The starting design is a 67-residue helical minibinder that lays its first two helices against a TNase-like domain-containing protein from Planctomycetota.

Target sequence: MRTLSPLLILACLISAAPSPPSDFPGRVVGVSDGDTVTVLTGAKQQVRVRLWGIDAPESGQDFGQRAKQAASDLAFGRQVTVKVHTTDRYGRTVAEIILPDGRSLNRELVRSGWAWWYRQYAPADRELASLEAEAKAAKRGLWSGPNPVAPWEWRRGGEAVVGSGVIGNKNSRIYHTPNCRSVARMKEVNRVAFGSAVEAEGKGYRKAGDCK

Starting design: SQEEKTLKQFLEYFKQKLREAKSSSSSAEARRARIRSIIERFRELLREVFPGNKEAEAQFEKIEKAV

This is the structural model for those sequences.
């Protein structure tokens, strides 16, 4: 027998070792709010999905029930593709939802004025930025009201976990939750976004003491 | 449980769609047809999502009868 078996085992282990999260199909069977849905997989597992890169008004916030309604009308009962970004510390899949017609639920909610571009988590997403600007200019949905308040401002100081992502300061090596007041004071050149607290800690960052 | 939370969300949305159909300015015949269509669609989904769940079926029937 040739000595290729150890290399093949190693290659299989590398291929099978922690691979990126895989996209999966499913049916939307529940909507908790404008940015959180439940997807039933072919294996009959109910997966909670937090919509990546966006933030919808909270249930108790102005437009919160309408944003929930808009997400429901777009996605409830539909067969979708879940394009996974990460898993948050609450066990939610953080993802983009692709509707049967090829549209992104995440992006459509921003375009139609039912969610904000969550720039703290998705600072480089120019499409979300453009869609938000389009919705504002057209006064769609939440933009039809006076002085819209972003959900992260409405939550001020609370434990808001959007996709479990966190914001690090390159200078101090401290990370914060995105709605932390310290993030608002942080110079932009010092900001770095992480997909999770675990990722930030793996890069040598530590949790802020002033944000729970 | 997650299934209980999903059932609550399911039934809440079902009731919302029924309320919307009832308050429509459409003709009475069109409203009845839409309500029937909503019930049929949601019953199919209920059985797919909650197969064999007698409590889910009972709660669905209670809402259906209140229509």
């Amino acid at each position: 027998m040739r000595t290729l078996s150890p290399l093949l085992i190693l290659a299989c282990l590398i291929s099978a070792a922690p691979s990126p999260p895989s996209d999966f199909p499913g049916r939307v069977v529940g909507v908790s709010d404008g940015d959180t849905v439940t997807v039933l997989t072919g294996a009959k597992q109910q997966v909670r999905v937090r919509l990546w890169g966006i933030d919808a008004p909270e249930s108790g916030q102005d437009f919160g029930q309408r944003a929930k309604q808009a997400a429901s009308d777009l996605a409830f009962g539909r067969q979708v593709t879940v394009k996974v970004h990460t898993t948050d510390r609450y066990g939610r899949t953080v993802a983009e939802i692709i509707l049967p017609d090829g549209r992104s639920l995440n992006r459509e909610l921003v375009r139609s004025g039912w969610a904000w571009w969550y720039r703290q988590y998705a600072p480089a997403d120019r499409e979300l930025a453009s869609l938000e600007a389009e919705a504002k200019a057209a006064k769609r949905g939440l933009w039809s009201g006076p002085n819209p308040v972003a959900p992260w401002e409405w939550r001020r100081g609370g434990e808001a976990v959007v996709g479990s992502g966190v914001i690090g300061n390159k200078n101090s090596r401290i990370y914060h939750t995105p709605n932390c007041r310290s993030v608002a004071r942080m110079k932009e050149v010092n900001r770095v976004a992480f997909g999770s607290a675990v990722e930030a800690e793996g890069k040598g960052y530590r949790k802020a003491g002033d944000c729970k | 449980s997650q299934e209980e939370k999903t059932l609550k969300q399911f039934l809440e949305y079902f009731k919302q769609k029924l309320r919307e159909a009832k308050s429509s300015s459409s003709s009475a015949e069109a409203r009845r047809a839409r309500i029937r269509s909503i019930i049929e669609r949601f019953r199919e989904l209920l059985r797919e999502v909650f197969p064999g769940n007698k409590e889910a079926e009972a709660q669905f029937e209670k809402i259906e009868k209140a229509v």

In binder helix 1, Gln2, Thr6 and Gln9 meet the target's strands, while Glu12 and Tyr13 reach a target helix. The binder's Phe10, Tyr13 and Phe42 gather around Phe76 in a target loop, and Leu45, Glu48 and Val49 of helix 2 meet the target's Gly77, Arg27 and Val29, respectively.

All structures and binding effects here are computed predictions, not measurements. Each trial is compared with the reference, the best design so far.

## Trial 1

T6N/Q16S/F42W is predicted to bind far more weakly. In the reference, binder Thr6 rests on target Val29 and hydrogen-bonds to Gln46, Gln16 grazes target Gln69, and Phe42 lies against target Phe76. The variant cannot be placed reliably, so its contacts cannot show which replacement is responsible.

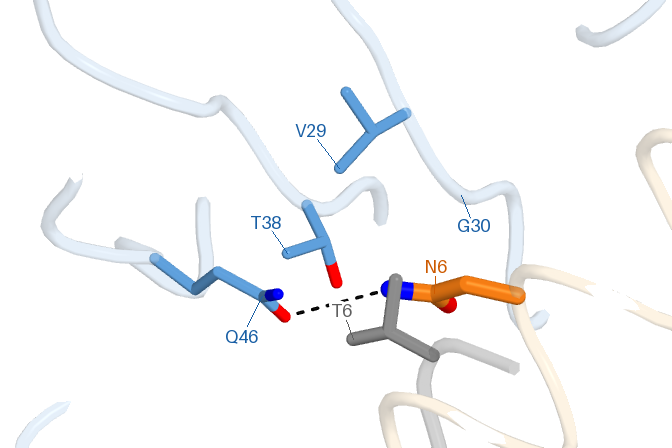
T6N, with the old side chain in gray, the new in orange, and target Val29, Thr38 and Gln46 in blue. The close-ups each come from a single predicted structure, whose polar contacts are dashed; the text follows the consensus of the predictions, so the two can differ.

## Trial 2

E48V brings a large predicted loss. Binder Glu48 lies along target Arg27 and forms a salt bridge with it. No dependable binding arrangement emerges for the variant, but valine is short and uncharged, so losing that pairing is a likely cause.

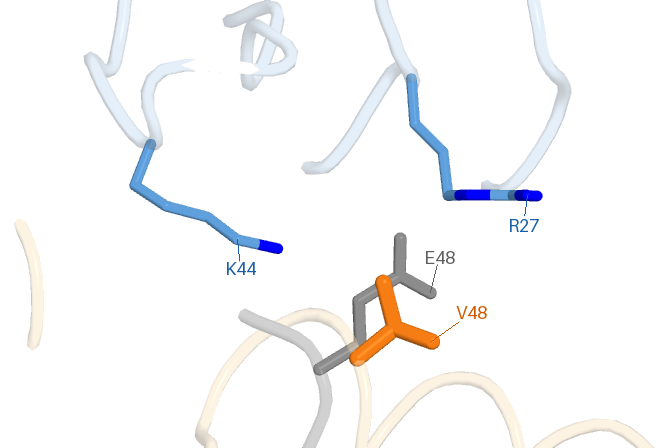
E48V beside target Arg27 and Lys44.

## Trial 3

With T6L/Q9T/R41N, predicted affinity is lower. Binder Leu6 adds contact with target Thr38 but cannot make threonine's hydrogen bond to Gln46. Thr9 loses the hydrogen bond to target Ser32 and only brushes Val31, while Asn41 gives up a faint contact with target Gly77. The lost hydrogen bonds may outweigh the added packing.

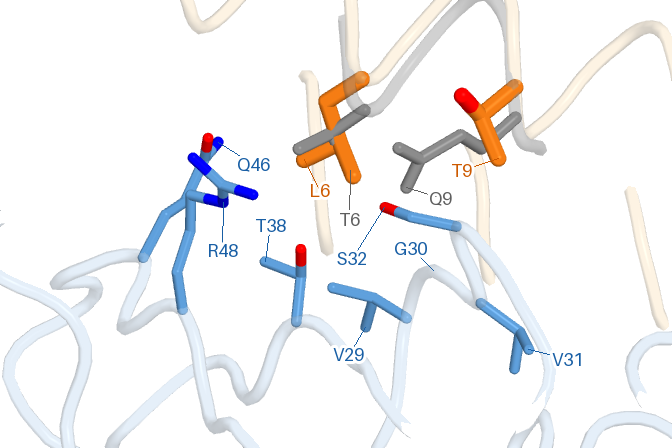
T6L/Q9T with target Val29, Val31, Ser32, Thr38 and Gln46.

## Trial 4

Q2L is predicted to bind more tightly. Binder Gln2 leans on target Arg48, whereas Leu2 settles against Thr38 and Gln46 on the target's strands. Even polar residues have nonpolar carbons, and leucine probably covers these better. Q2L is carried into the new reference.

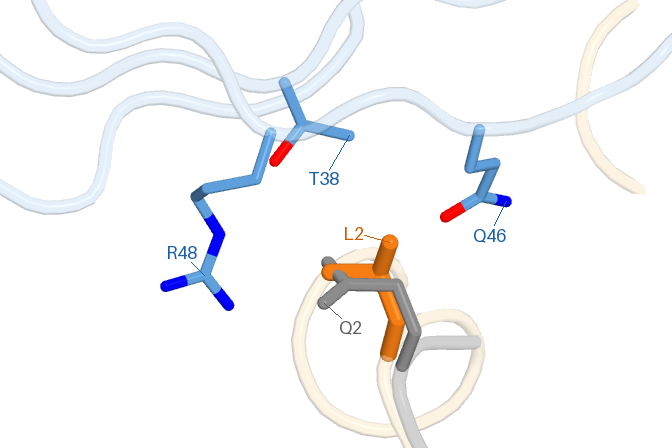
Q2L among target Thr38, Gln46 and Arg48.

## Trial 5

E3R makes the modelled interaction weaker. Binder Glu3 only skims target Gln46, and Arg3 skims both Gln46 and Lys44. Bringing a positive charge near that lysine may be unfavorable, although such light contacts explain little. Added packing between binder Gln16 and target Gln69 does not compensate.

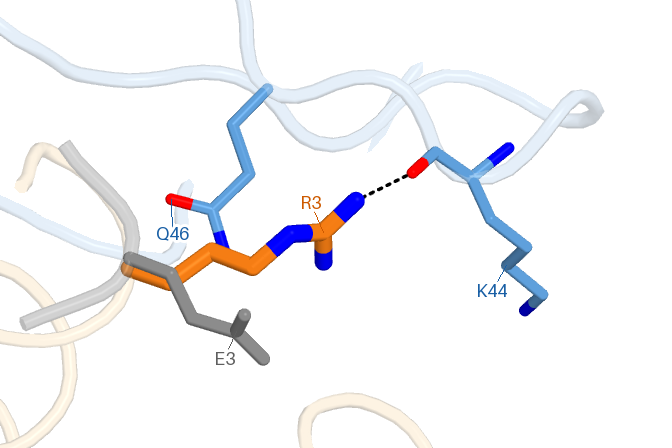
E3R near target Lys44 and Gln46.

## Trial 6

For F10L/E12W/Y13S, predicted binding is much weaker. Binder Leu10 hardly reaches target Phe76, and Ser13 still touches that ring but loses tyrosine's contact with target Ser72 and hydrogen bond to Asp73. Trp12 spreads over the target helix at the cost of a salt bridge to Lys68. Binder Glu48 also shifts from target Arg27 to Lys44. Thinner aromatic cover around Phe76 plausibly contributes to the loss.

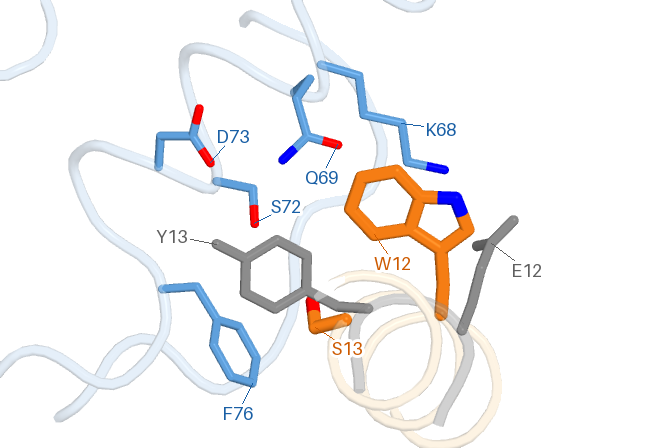
E12W/Y13S facing target Lys68, Gln69, Ser72, Asp73 and Phe76.

## Trial 7

Q9F/R31K/L45I yields a large predicted gain. Binder Gln9 hydrogen-bonds to target Ser32 and the Val31 backbone. Phe9 trades those bonds for broad contact with target Gly30, Val31, Lys68, Ser72 and Phe76, bridging strand, helix and loop. Binder position 45 moves from target Gly77 to Phe76, position 31 has no lasting contact, and Glu48 gains packing against target Leu40 and a salt bridge to Lys44. The new ring is a plausible explanation, though its effect is not isolated. All three replacements join the reference.

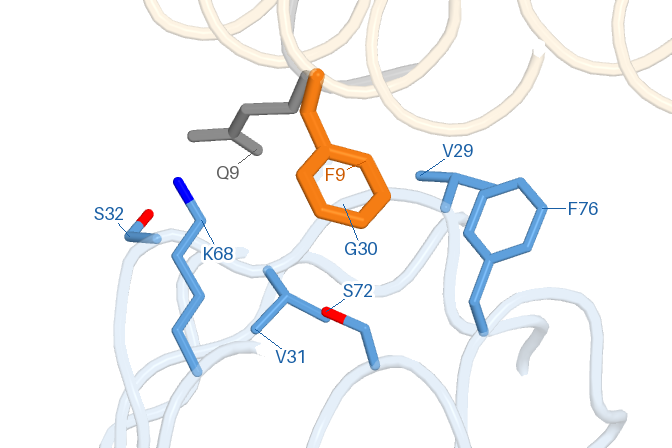
Q9F with target Gly30, Val31, Ser32, Lys68, Ser72 and Phe76.

## Trial 8

L2E/Q16L/I45F lowers predicted affinity sharply. Binder Glu2 hydrogen-bonds to target Thr38 but lacks leucine's contact with Arg48 in the current reference. Leu16 touches target Gln69 without glutamine's hydrogen bond. The bulkier Phe45 reaches more of the target, yet binder Phe10 leaves target Phe76 and Glu48 loses packing against target Arg27 and Leu40. This suggests that one residue's new contacts can come at its neighbors' expense.

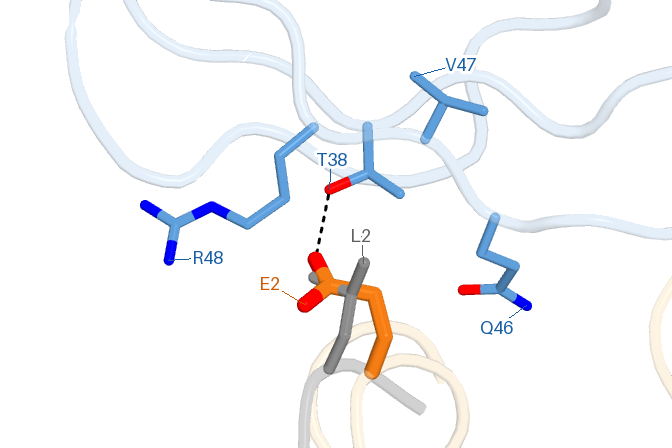
L2E beside target Thr38, Gln46, Val47 and Arg48.

## Trial 9

The modelled interaction gets much weaker with L2V/E3S/E48D. Binder Val2 merely grazes target Gln46, where leucine spans Thr38, Gln46 and Arg48, and position 3 stays marginal. Asp48 keeps the salt bridge to target Arg27 but loses Leu40 and exchanges the Lys44 salt bridge for a backbone hydrogen bond. Positions 2 and 48 keep their chemical character, so shorter reach may be the problem.

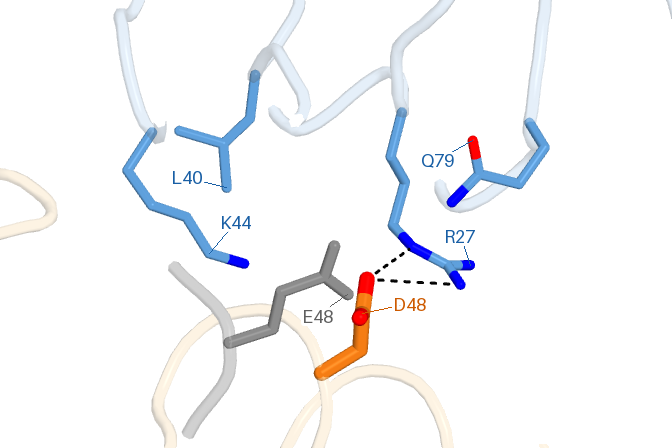
E48D with target Arg27, Leu40 and Lys44.

## Trial 10

F9A/I45L/Q59K is predicted to bind much more weakly. Binder Ala9 retains only a trace of phenylalanine's contacts, at target Gly30 and Val31. Leu45 still meets target Phe76, and position 59, in helix 3, has no stable partner on the target. Removing the ring is the likeliest cause, although binder Gln16 also loses its hydrogen bond and Lys5 comes near the like-charged target Arg48.

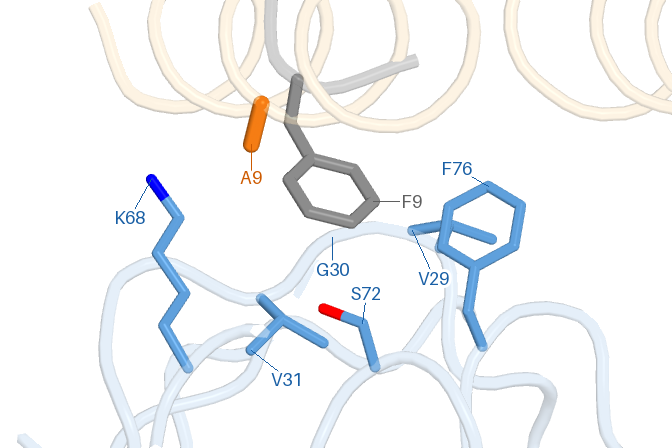
F9A opposite target Gly30, Val31, Lys68, Ser72 and Phe76.

## Trial 11

A large predicted loss follows V49F. Binder Val49 sits on target Val29, and Phe49 extends to Arg27 and Leu40 as well. Meanwhile binder Thr6 and Glu48 lose packing against target Gln46 and Leu40, respectively, and binder Lys17 loses a salt bridge to target Asp73. The ring is probably too large to fit without disturbing the rest of the interface.

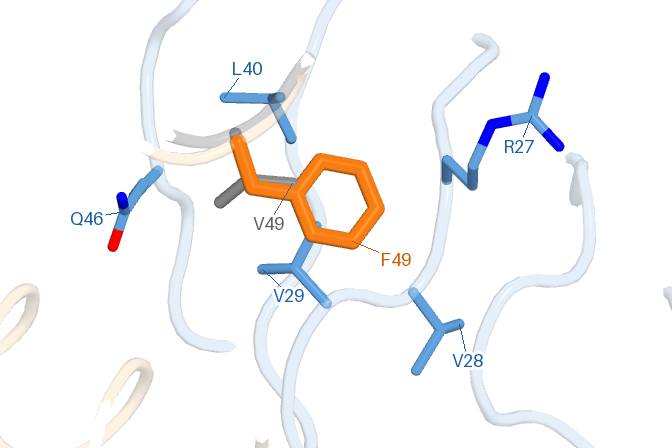
V49F against target Arg27, Val29, Leu40 and Gln46.

## Trial 12

With K5E/R41F/V49A, predicted affinity is higher. Binder Lys5 has no lasting target contact, whereas Glu5 hydrogen-bonds to target Ser32 and forms a salt bridge with Arg48. Phe41 rests on target Phe76 and Gly77, which arginine only brushes. Ala49 keeps target Val29 and adds a backbone hydrogen bond to Gln46. Complementary charge, aromatic packing and a closer fit may each help, and all three replacements are carried forward.

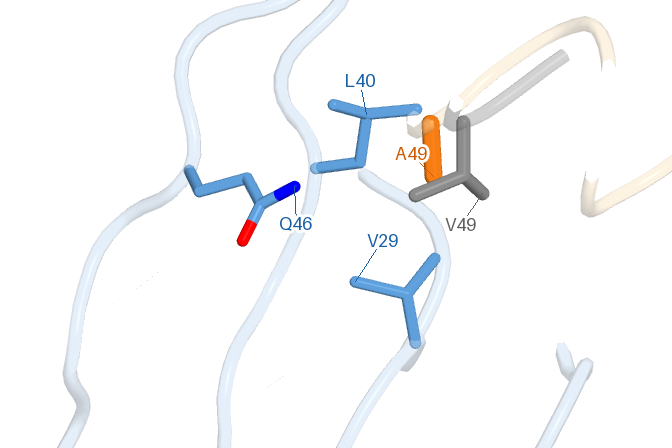
V49A near target Val29, Leu40 and Gln46.

## Trial 13

E5L/F9L/Q16Y leaves predicted binding far weaker. The binder loses the carboxylate that engages target Ser32 and Arg48, the ring at position 9, and the glutamine that hydrogen-bonds to target Gln69. Any of these could matter, but the variant's placement is too uncertain to reveal new contacts.

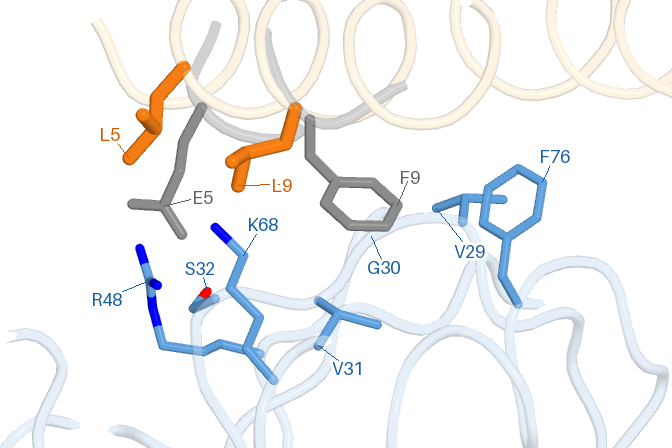
E5L/F9L, with the variant laid onto the reference pose, near target Val31, Ser32, Arg48, Lys68 and Phe76.

## Trial 14

F41R/F42I/E64D greatly weakens the modelled interaction. Binder Arg41 hydrogen-bonds to the backbone of target Gly77, but leaves Phe76 and puts positive charge near Arg27. Binder Ile42 and Phe10 also lose that ring, though Phe14 now reaches it, and Tyr13 loses its hydrogen bonds to the target helix. Position 64 stays off the interface. A disrupted aromatic cluster and charge repulsion are both plausible causes.

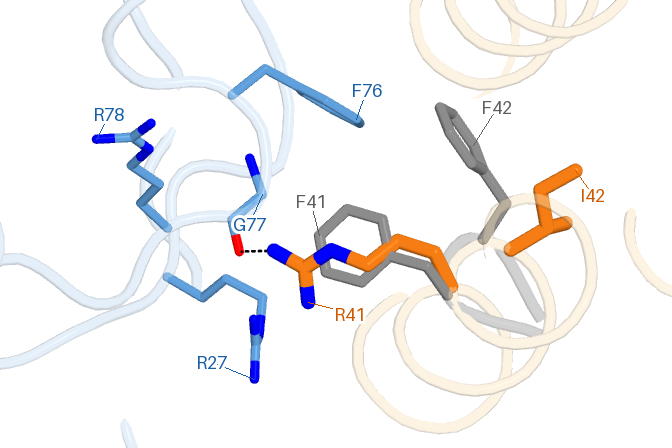
F41R/F42I beside target Arg27, Phe76 and Gly77.

## Trial 15

L2F/F9V/F42Y gives a large predicted loss. Binder Phe2 keeps most of leucine's contacts but not target Val47. Val9 touches target Gly30 and Val31 without reaching the helix or loop. Tyr42 stays on target Phe76, while binder Phe41 and Ile45 come away from it. Reduced coverage of Phe76 may again be involved.

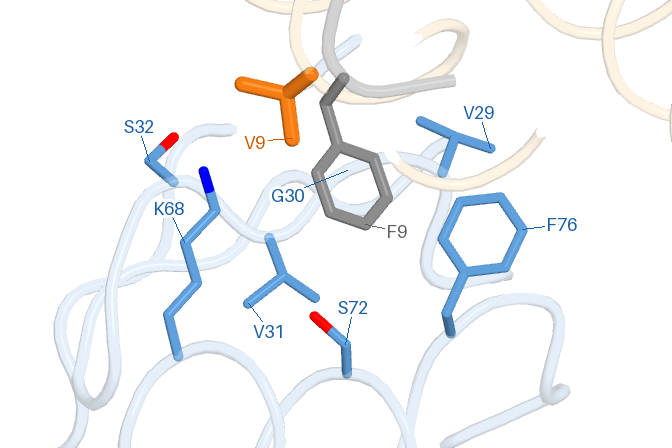
F9V with target Gly30, Val31, Lys68, Ser72 and Phe76.

## The final design

The best design is the reference from trial 12, carrying Q2L/K5E/Q9F/R31K/R41F/L45I/V49A. It is predicted to bind far more tightly than the starting design, and its interface is modelled with confidence.

Final sequence: SLEEETLKFFLEYFKQKLREAKSSSSSAEAKRARIRSIIEFFREILREAFPGNKEAEAQFEKIEKAV

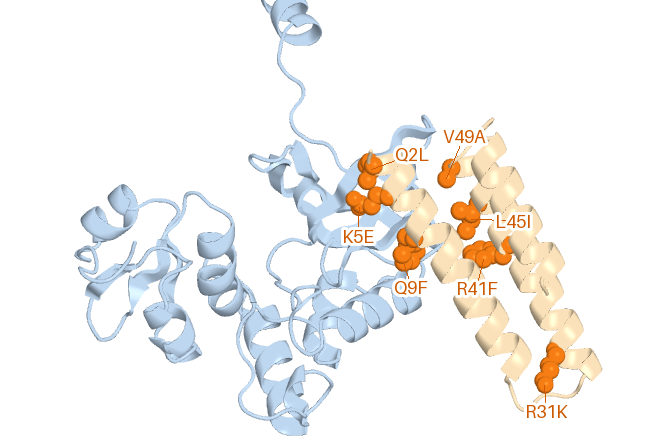
The final complex, with the target in pale blue, the binder in pale orange and the side chains that differ from the start as orange spheres.

## What this target wants

The predictions favor a binder that surrounds target Phe76 with aromatic and other nonpolar side chains, here Phe9, Phe10, Tyr13, Phe41, Phe42 and Ile45. Phe9 also links the target's strand and helix, and every variant that shrinks it fares much worse, though always alongside other replacements. On the strands, the models favor leucine at binder position 2 and a small residue at 49.

Around this core, they favor matched polar groups. Binder Glu5 pairs with target Arg48, Glu48 with target Arg27 and Lys44, and Lys17 with target Asp73. Binder Thr6, Tyr13 and Gln16 hydrogen-bond to target Gln46, Asp73 and Gln69, respectively.

The clearest things to avoid, each tested alone, are arginine at binder position 3, valine in place of Glu48 and phenylalanine at 49. The combined trials also caution against thinning the aromatic cluster or adding bulk that displaces neighboring contacts.